# A minibinder against a clostridial ParB-like nuclease family protein

The starting design was a 63-residue minibinder that laid one strand and two helices against its target, a ParB-like nuclease family protein from Clostridia. All structures and binding outcomes here were predicted by computation, and none came from an assay.

Target sequence: MRQRYYFATDNGMLIWDVDSMLKAIENNPKDFELRLVDTDVLLRENQDAAVNETYAMETNLEKPCVLAEVGKDHYLLLDGNHRLRKAVREKLSCIICYCLKEEQHQKYIEHYRPKEYERVMAGY

Starting design: QFKFGANIPPDNKEEEYKLFIKALKSSLKRYKKEMGDKISDEEVQRKYERTKEWFLEKMKEEN

The predicted pose of the binder on its target:
Amino acid sequence: MRQRYYFATDNGMLIWDVDSMLKAIENNPKDFELRLVDTDVLLRENQDAAVNETYAMETNLEKPCVLAEVGKDHYLLLDGNHRLRKAVREKLSCIICYCLKEEQHQKYIEHYRPKEYERVMAGY
Amino acid sequence: QFKFGANIPPDNKEEEYKLFIKALKSSLKRYKKEMGDKISDEEVQRKYERTKEWFLEKMKEEN
């Protein structure tokens, strides 16, 4: 099966195909913005992952996480929850991320419908 | 507003559902704790059931 990101609000649910997104970044990394992002910013929206602490400490923090921009300064952490946990444990203030604009990450939403996206994201 | 997000690298469809449900329950437990008296247990249960229904609907769309 493929790695997926599931996101739900009171207004519906969206699913991203993370594996296809990671392949796109690997094939053309210069098409995507690479940025150092504060761990505090990431934790506000992405604190719910149940992570294996032993596995998290084995992750490679040099591998960039992947963020989906859903509003000004609001991001979903599509890939890298274990890396975020390691960064917090090691008291790092920021981590390296690919930041995908809405038009970039929407391509990887399964059965993408613009009005459904707008409804789910209405709080941003 | 309730927000739930999870990255799930499943080995199979049965495991995907179980991991999704586990993550959803954990997220709602945290939401209830954060909201306290502002949200009832019945409201939490409705959010759980509704989100589970959406997951099942999305899985049917793959067919």
């Amino acid at each position: 099966m493929r790695q997926r990101y599931y996101f739900a609000t009171d207004n519906g649910m969206l699913i991203w195909d993370v594996d296809s997104m990671l392949k796109a970044i690997e094939n053309n990394p210069k098409d995507f913005e690479l940025r150092l992002v504060d761990t505090d910013v990431l934790l506000r929206e992405n604190q719910d992952a149940a992570v294996n602490e032993t596995y998290a400490m084995e992750t490679n923090l040099e591998k960039p996480c992947v963020l989906a921009e859903v509003g000004k300064d609001h991001y979903l952490l599509l890939d890298g929850n274990h890396r975020l946990r390691k960064a917090v444990r090691e008291k790092l203030s920021c981590i390296i991320c690919y930041c995908l604009k809405e038009e970039q990450h929407q391509k990887y939403i399964e059965h993408y419908r613009p009005k459904e996206y707008e409804r789910v994201m209405a709080g941003y | 507003q309730f927000k739930f997000g999870a990255n799930i690298p499943p080995d199979n469809k049965e495991e995907e559902y179980k991991l999704f449900i586990k993550a959803l329950k954990s997220s709602l437990k945290r939401y209830k704790k954060e909201m306290g008296d502002k949200i009832s247990d019945e409201e939490v249960q409705r959010k759980y059931e509704r989100t589970k229904e959406w997951f099942l609907e999305k899985m049917k769309e793959e067919n």

The binder's strand paired with a target strand, with Phe4, Ala6 and Ile8 making backbone hydrogen bonds to target Ala8, Tyr6 and Arg4. From the helices, binder Phe20, Trp54 and Phe55 covered a patch around target Tyr6 and Met13, flanked by salt bridges.

## The second helix and the paired strand

When the binder's second helix took asparagine in place of Trp54, phenylalanine in place of Lys58 and leucine in place of Glu62, predicted binding fell sharply. The tryptophan had covered target Asp10 through Met13, whereas asparagine reached only Met13. The salt bridges from binder Lys58 to target Glu116 and from binder Glu62 to target Arg4 also vanished, so no single loss could be blamed.

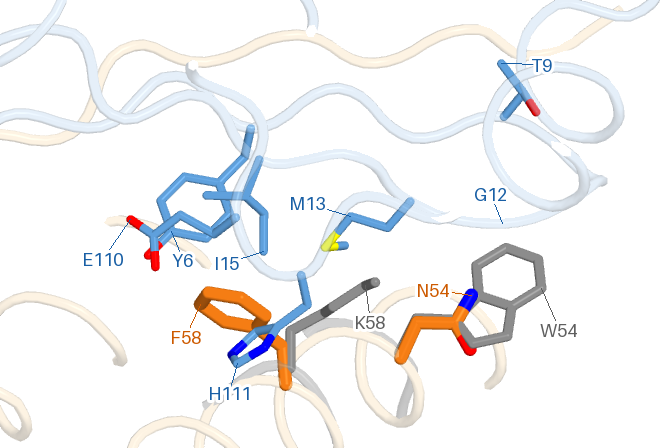
Phenylalanine in place of Lys58 and asparagine in place of Trp54, with old side chains gray, new ones orange, and target residues, including Met13, Ile15 and His111, blue. Only one of the repeated predictions is pictured each time, with dashes for its possible hydrogen bonds; the discussion ignores those that don't recur across predictions.

Tryptophan in place of Gly5, in the binder's strand, seemed to hurt modelled binding badly. Glycine had only grazed target Tyr5, Tyr6 and Phe7, but the large ring found no stable partner, and contacts were lost near both ends of the strand. Its bulk probably disturbed the pairing.

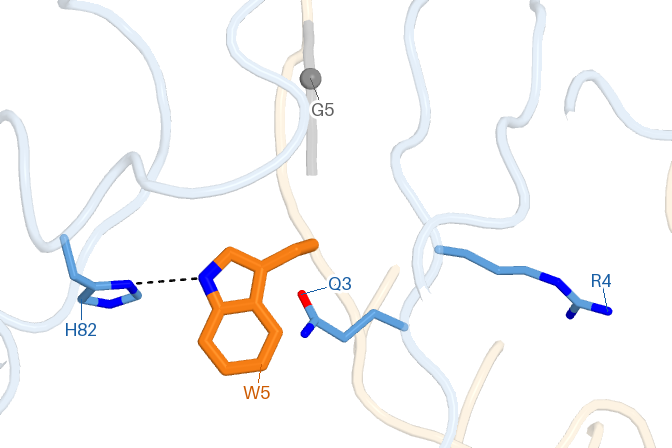
Tryptophan in place of Gly5, with the old binder laid onto the new pose and target Gln3, Arg4 and His82 drawn.

For valine in place of binder Gly5, the computed verdict was weaker binding. Valine did rest against target Tyr5, but binder Lys3 lost its salt bridge to target Glu45. Although valine generally suits strands, branching so near the backbone may have fitted poorly here.

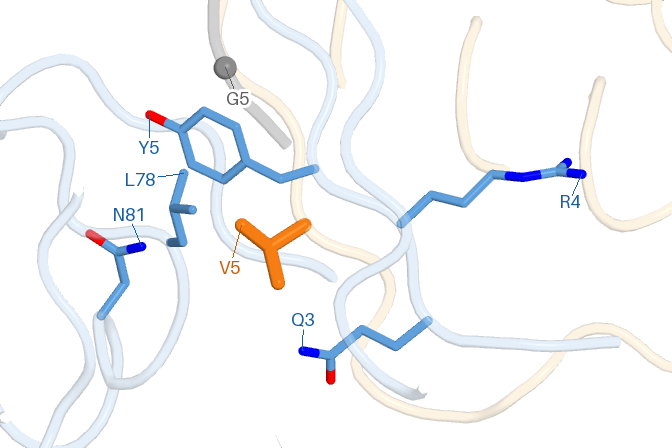
Valine in place of Gly5, with the old binder laid onto the new pose near target Tyr5, Leu78 and Asn81.

## Around target Glu45, Asp48 and Ala8

With proline in place of Ser27 in the binder's first helix, predicted binding went down. Proline still touched target Asp48 but could not supply serine's hydrogen bond to it. It may also have strained the helix, and contacts with target Met1 were lost.

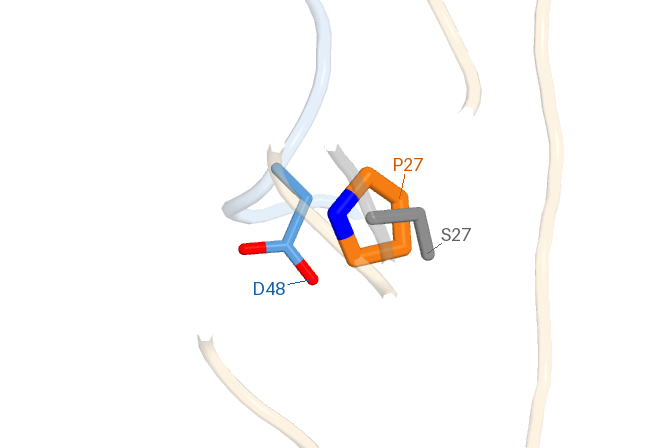
Proline in place of Ser27, beside target Asp48.

Tyrosine in place of Phe4 and threonine in place of Pro9, both in the binder's strand, appeared to weaken computed binding. Tyrosine kept the backbone bond to target Ala8 but no longer packed against it, while threonine met target Gln3 as proline had. Binder Lys3 again lost its salt bridge, though which edit was responsible remained unclear.

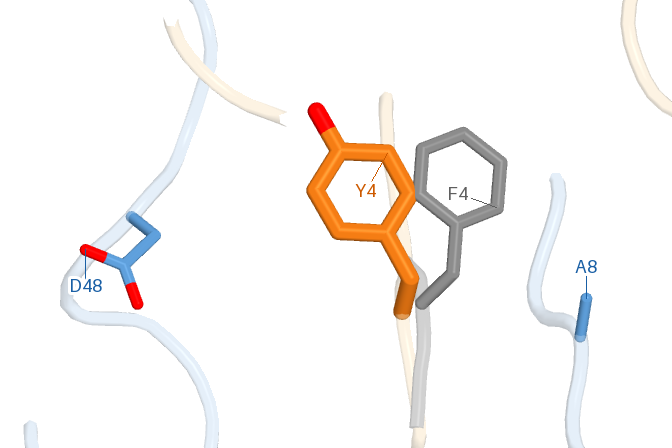
Tyrosine in place of Phe4, with target Ala8 and Asp48.

The verdict on lysine in place of binder Gly5 and leucine in place of binder Thr51 was improved predicted binding. Lysine lay along target Phe7, formed salt bridges with target Glu45 and Asp48, and made a backbone bond to target Ala50. A slender, flexible, positive side chain plausibly suited this acidic site better than tryptophan or valine had. On the second helix, leucine settled against target Ala8 and Met13, which threonine had hardly reached. Either edit could have supplied the gain, and both were carried forward in the best design so far.

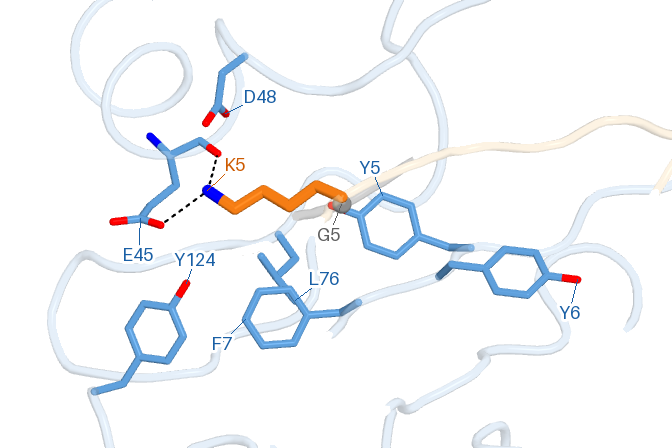
Lysine in place of Gly5, among target Phe7, Glu45, Asp48 and Leu76.

## The Tyr6 and Met13 patch and a binder loop

When the best design so far received tryptophan in place of Glu16 and histidine in place of Trp54, expected binding dropped steeply. On the first helix, the new tryptophan kept a hydrogen bond to target Tyr6 but gave up glutamate's salt bridge to target Arg4. The smaller histidine bonded to the backbone of target Asp10 instead of packing against that residue.

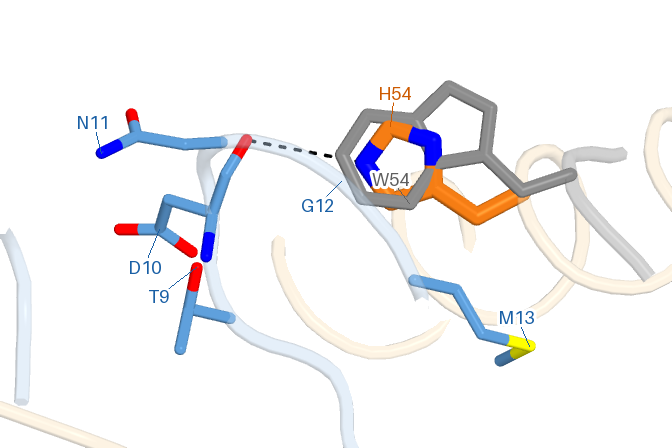
Histidine in place of Trp54, beside target Thr9 through Met13.

Arginine in place of binder Trp54, made alone, seemed very harmful to predicted binding. It too traded packing against target Asp10 for a hydrogen bond to its backbone, and binder Leu51 lost touch with target Met13. This suggested that a polar bond was a poor substitute for a broad aromatic face over the target's turn.

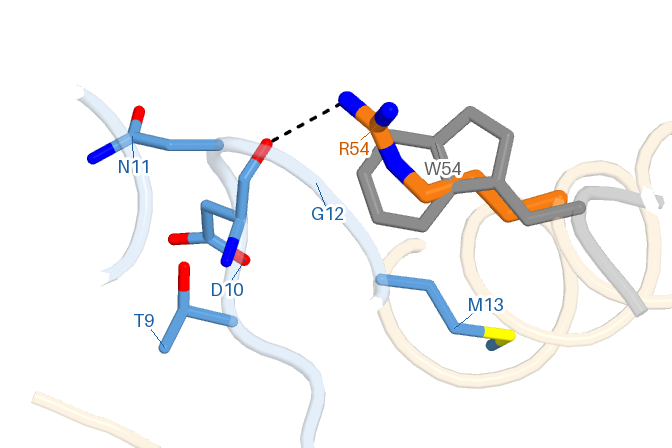
Arginine in place of Trp54, near target Asp10, Gly12 and Met13.

For glycine in place of Asp11, in the loop after the binder's strand, the modelled verdict was stronger binding. Neither residue held a lasting contact with the target, so direct contacts did not explain the gain. Glycine's flexibility may have let the strand settle, since binder Asn7 now met target Tyr5 and binder Pro10 met target Met1 and Arg2. The edit joined the best design so far.

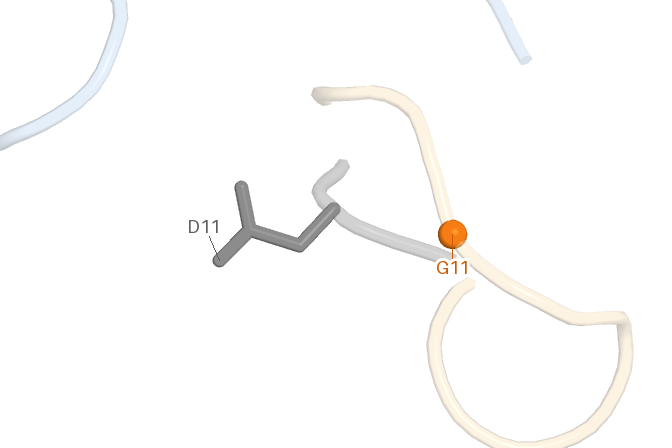
Glycine in place of Asp11, with no target residue near enough to be drawn.

Once the binder carried arginine in place of Phe20, computed binding fell a long way. The phenylalanine had reached from the first helix to both Tyr6 and Met13 of the target. Arginine touched and hydrogen-bonded to Tyr6 but left Met13, as did binder Leu51. A charge was probably costly in this largely nonpolar patch.

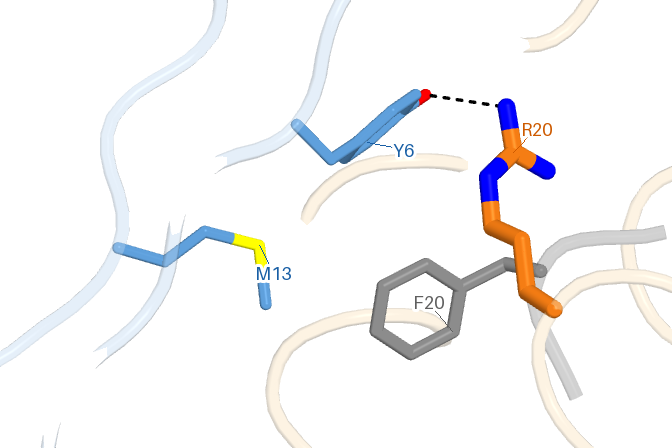
Arginine in place of Phe20, with target Tyr6 and Met13.

## Along the strand and its flanks

Glutamine in place of binder Phe4 and proline in place of binder Glu62 appeared to damage predicted binding severely. Phenylalanine had lain against target Tyr6 and Ala8, and glutamate had paired with target Arg4. The edited binder could not be placed reliably, so its contacts were unknown, although losing either the ring or the charge could have mattered.

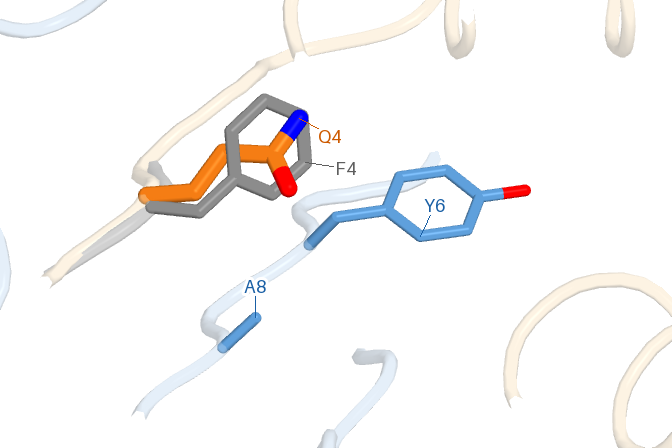
Glutamine in place of Phe4, with target Tyr6 and Ala8.

The verdict on a binder with glycine in place of Lys5, serine in place of Pro10 and lysine in place of Tyr48 was poorer expected binding. Glycine surrendered the packing against target Phe7 and the salt bridge to target Glu45. Serine gained a backbone bond to target Arg2 but packed less widely than proline, and binder position 48 had no lasting target contact either way. The result fitted a useful role for Lys5 without isolating it.

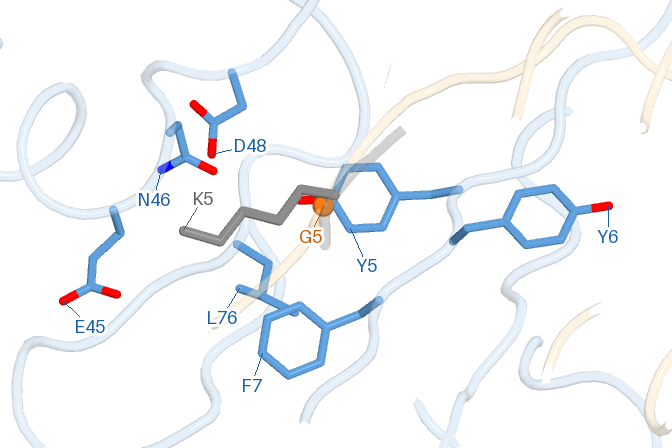
Glycine in place of Lys5, near target Phe7, Glu45, Asp48 and Leu76.

With tyrosine in place of Phe2 and methionine in place of Phe55 in the binder, predicted binding stayed about level. Either ring at position 2 merely brushed target Ala8 through Asp10, and methionine took over the contact with target Tyr6, apparently as an adequate nonpolar substitute. Neither edit was kept.

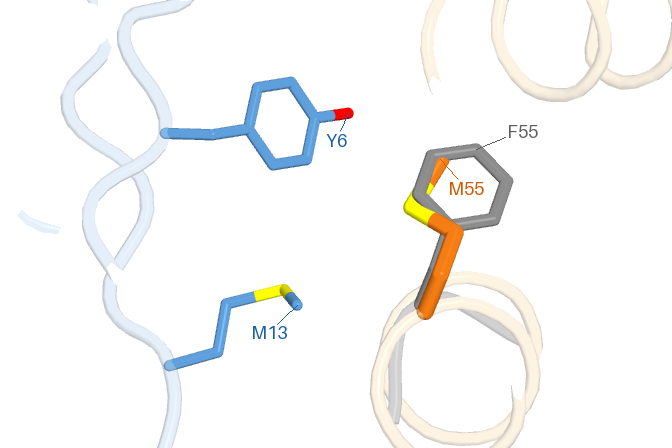
Methionine in place of Phe55, beside target Tyr6 and Met13.

## The strand's end near target Arg2 and Gln3

Arginine in place of Pro9, alanine in place of Pro10 and glutamate in place of Arg46 together seemed to help the binder's modelled affinity. Pro9 had rested against target Asn52 and Tyr55. Arginine kept the Tyr55 contact, hydrogen-bonded to target Gln3, formed a salt bridge with target Asp79 and bonded through its backbone to Asn52. Alanine exchanged proline's packing for a backbone bond to target Arg2. Because proline lacks an amide hydrogen, replacing both may have extended the strand's bonding. Binder position 46 made no stable target contact before or after. All three edits entered the best design so far.

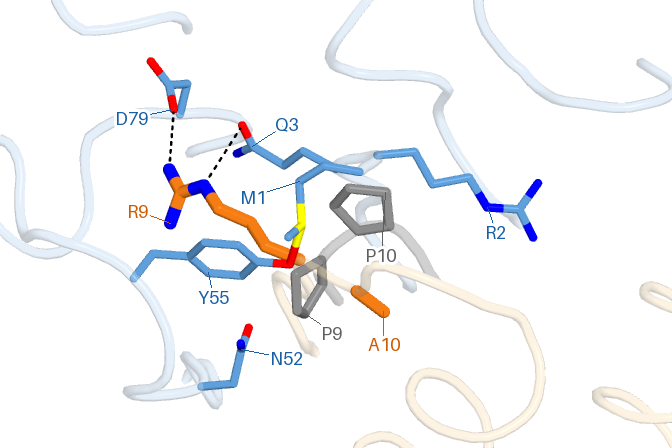
Arginine in place of Pro9 and alanine in place of Pro10, with target Arg2, Gln3, Asn52, Tyr55 and Asp79.

For leucine in place of binder Arg9 and tyrosine in place of binder Trp54, the computed verdict was roughly steady binding. Leucine lost the salt bridge to target Asp79 but retained the backbone bond to target Asn52 and packed along target Met1 through Gln3. Tyrosine covered target Asp10 through Met13, preserving the Asp10 packing that the other replacements for Trp54 had lost. The best design so far stood unchanged.

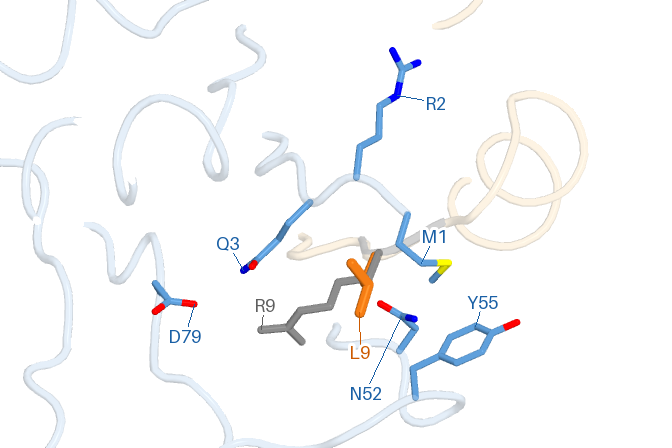
Leucine in place of Arg9, near target Met1, Arg2, Gln3 and Asn52.

When the binder took tyrosine in place of Phe2 and lysine in place of Arg9, predicted binding hardly moved. Tyrosine again only skimmed the target. Lysine kept the packing against target Gln3 and Tyr55 and the backbone bond to target Asn52, but not the bridge to target Asp79, which again seemed dispensable. These edits were not carried forward.

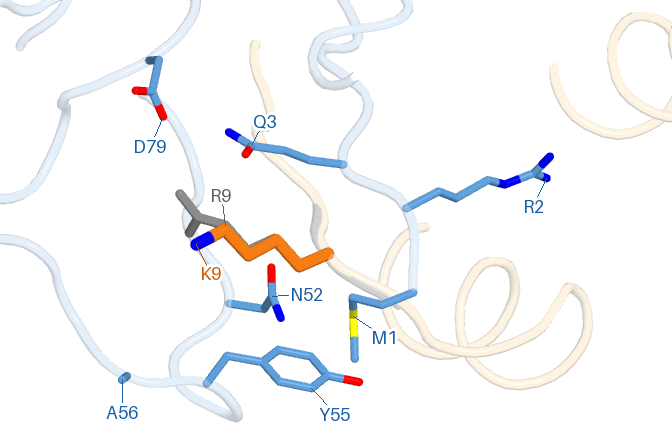
Lysine in place of Arg9, with target Gln3, Asn52, Tyr55 and Asp79.

## The interface as a whole

The best design overall differed from the start in carrying Lys5, Arg9, Ala10, Gly11, Glu46 and Leu51. It was predicted to bind far better than the starting design, and its interface was modelled with confidence.

Final design: QFKFKANIRAGNKEEEYKLFIKALKSSLKRYKKEMGDKISDEEVQEKYERLKEWFLEKMKEEN

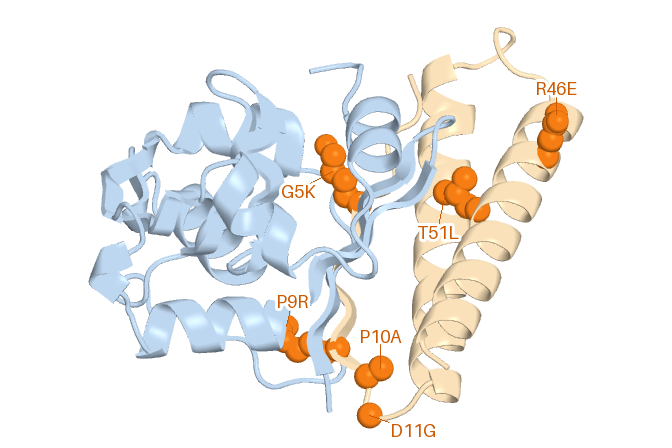
The whole final complex, with the target pale blue, the binder pale orange and the side chains that differ from the start as orange spheres.

The predictions favored a binder strand paired with target Arg2 through Ala8, with phenylalanine at binder position 4 and lysine at 5 reaching across target Phe7 to Glu45. At binder positions 9 and 10, a backbone free to hydrogen-bond seemed useful, with arginine, lysine or leucine tolerated at 9. Much of this rested on combined edits, whereas glycine at binder position 11 helped on its own.

Over target Tyr6, Met13 and the neighbouring turn, the predictions favored nonpolar cover from the binder: Phe20, Leu51, tryptophan or tyrosine at 54, and phenylalanine or methionine at 55. The better designs also kept binder Glu16, Lys58 and Glu62 opposite complementary target charges. The predictions disfavored arginine at binder position 20 or 54, tryptophan or valine at 5, and proline in place of the helical Ser27.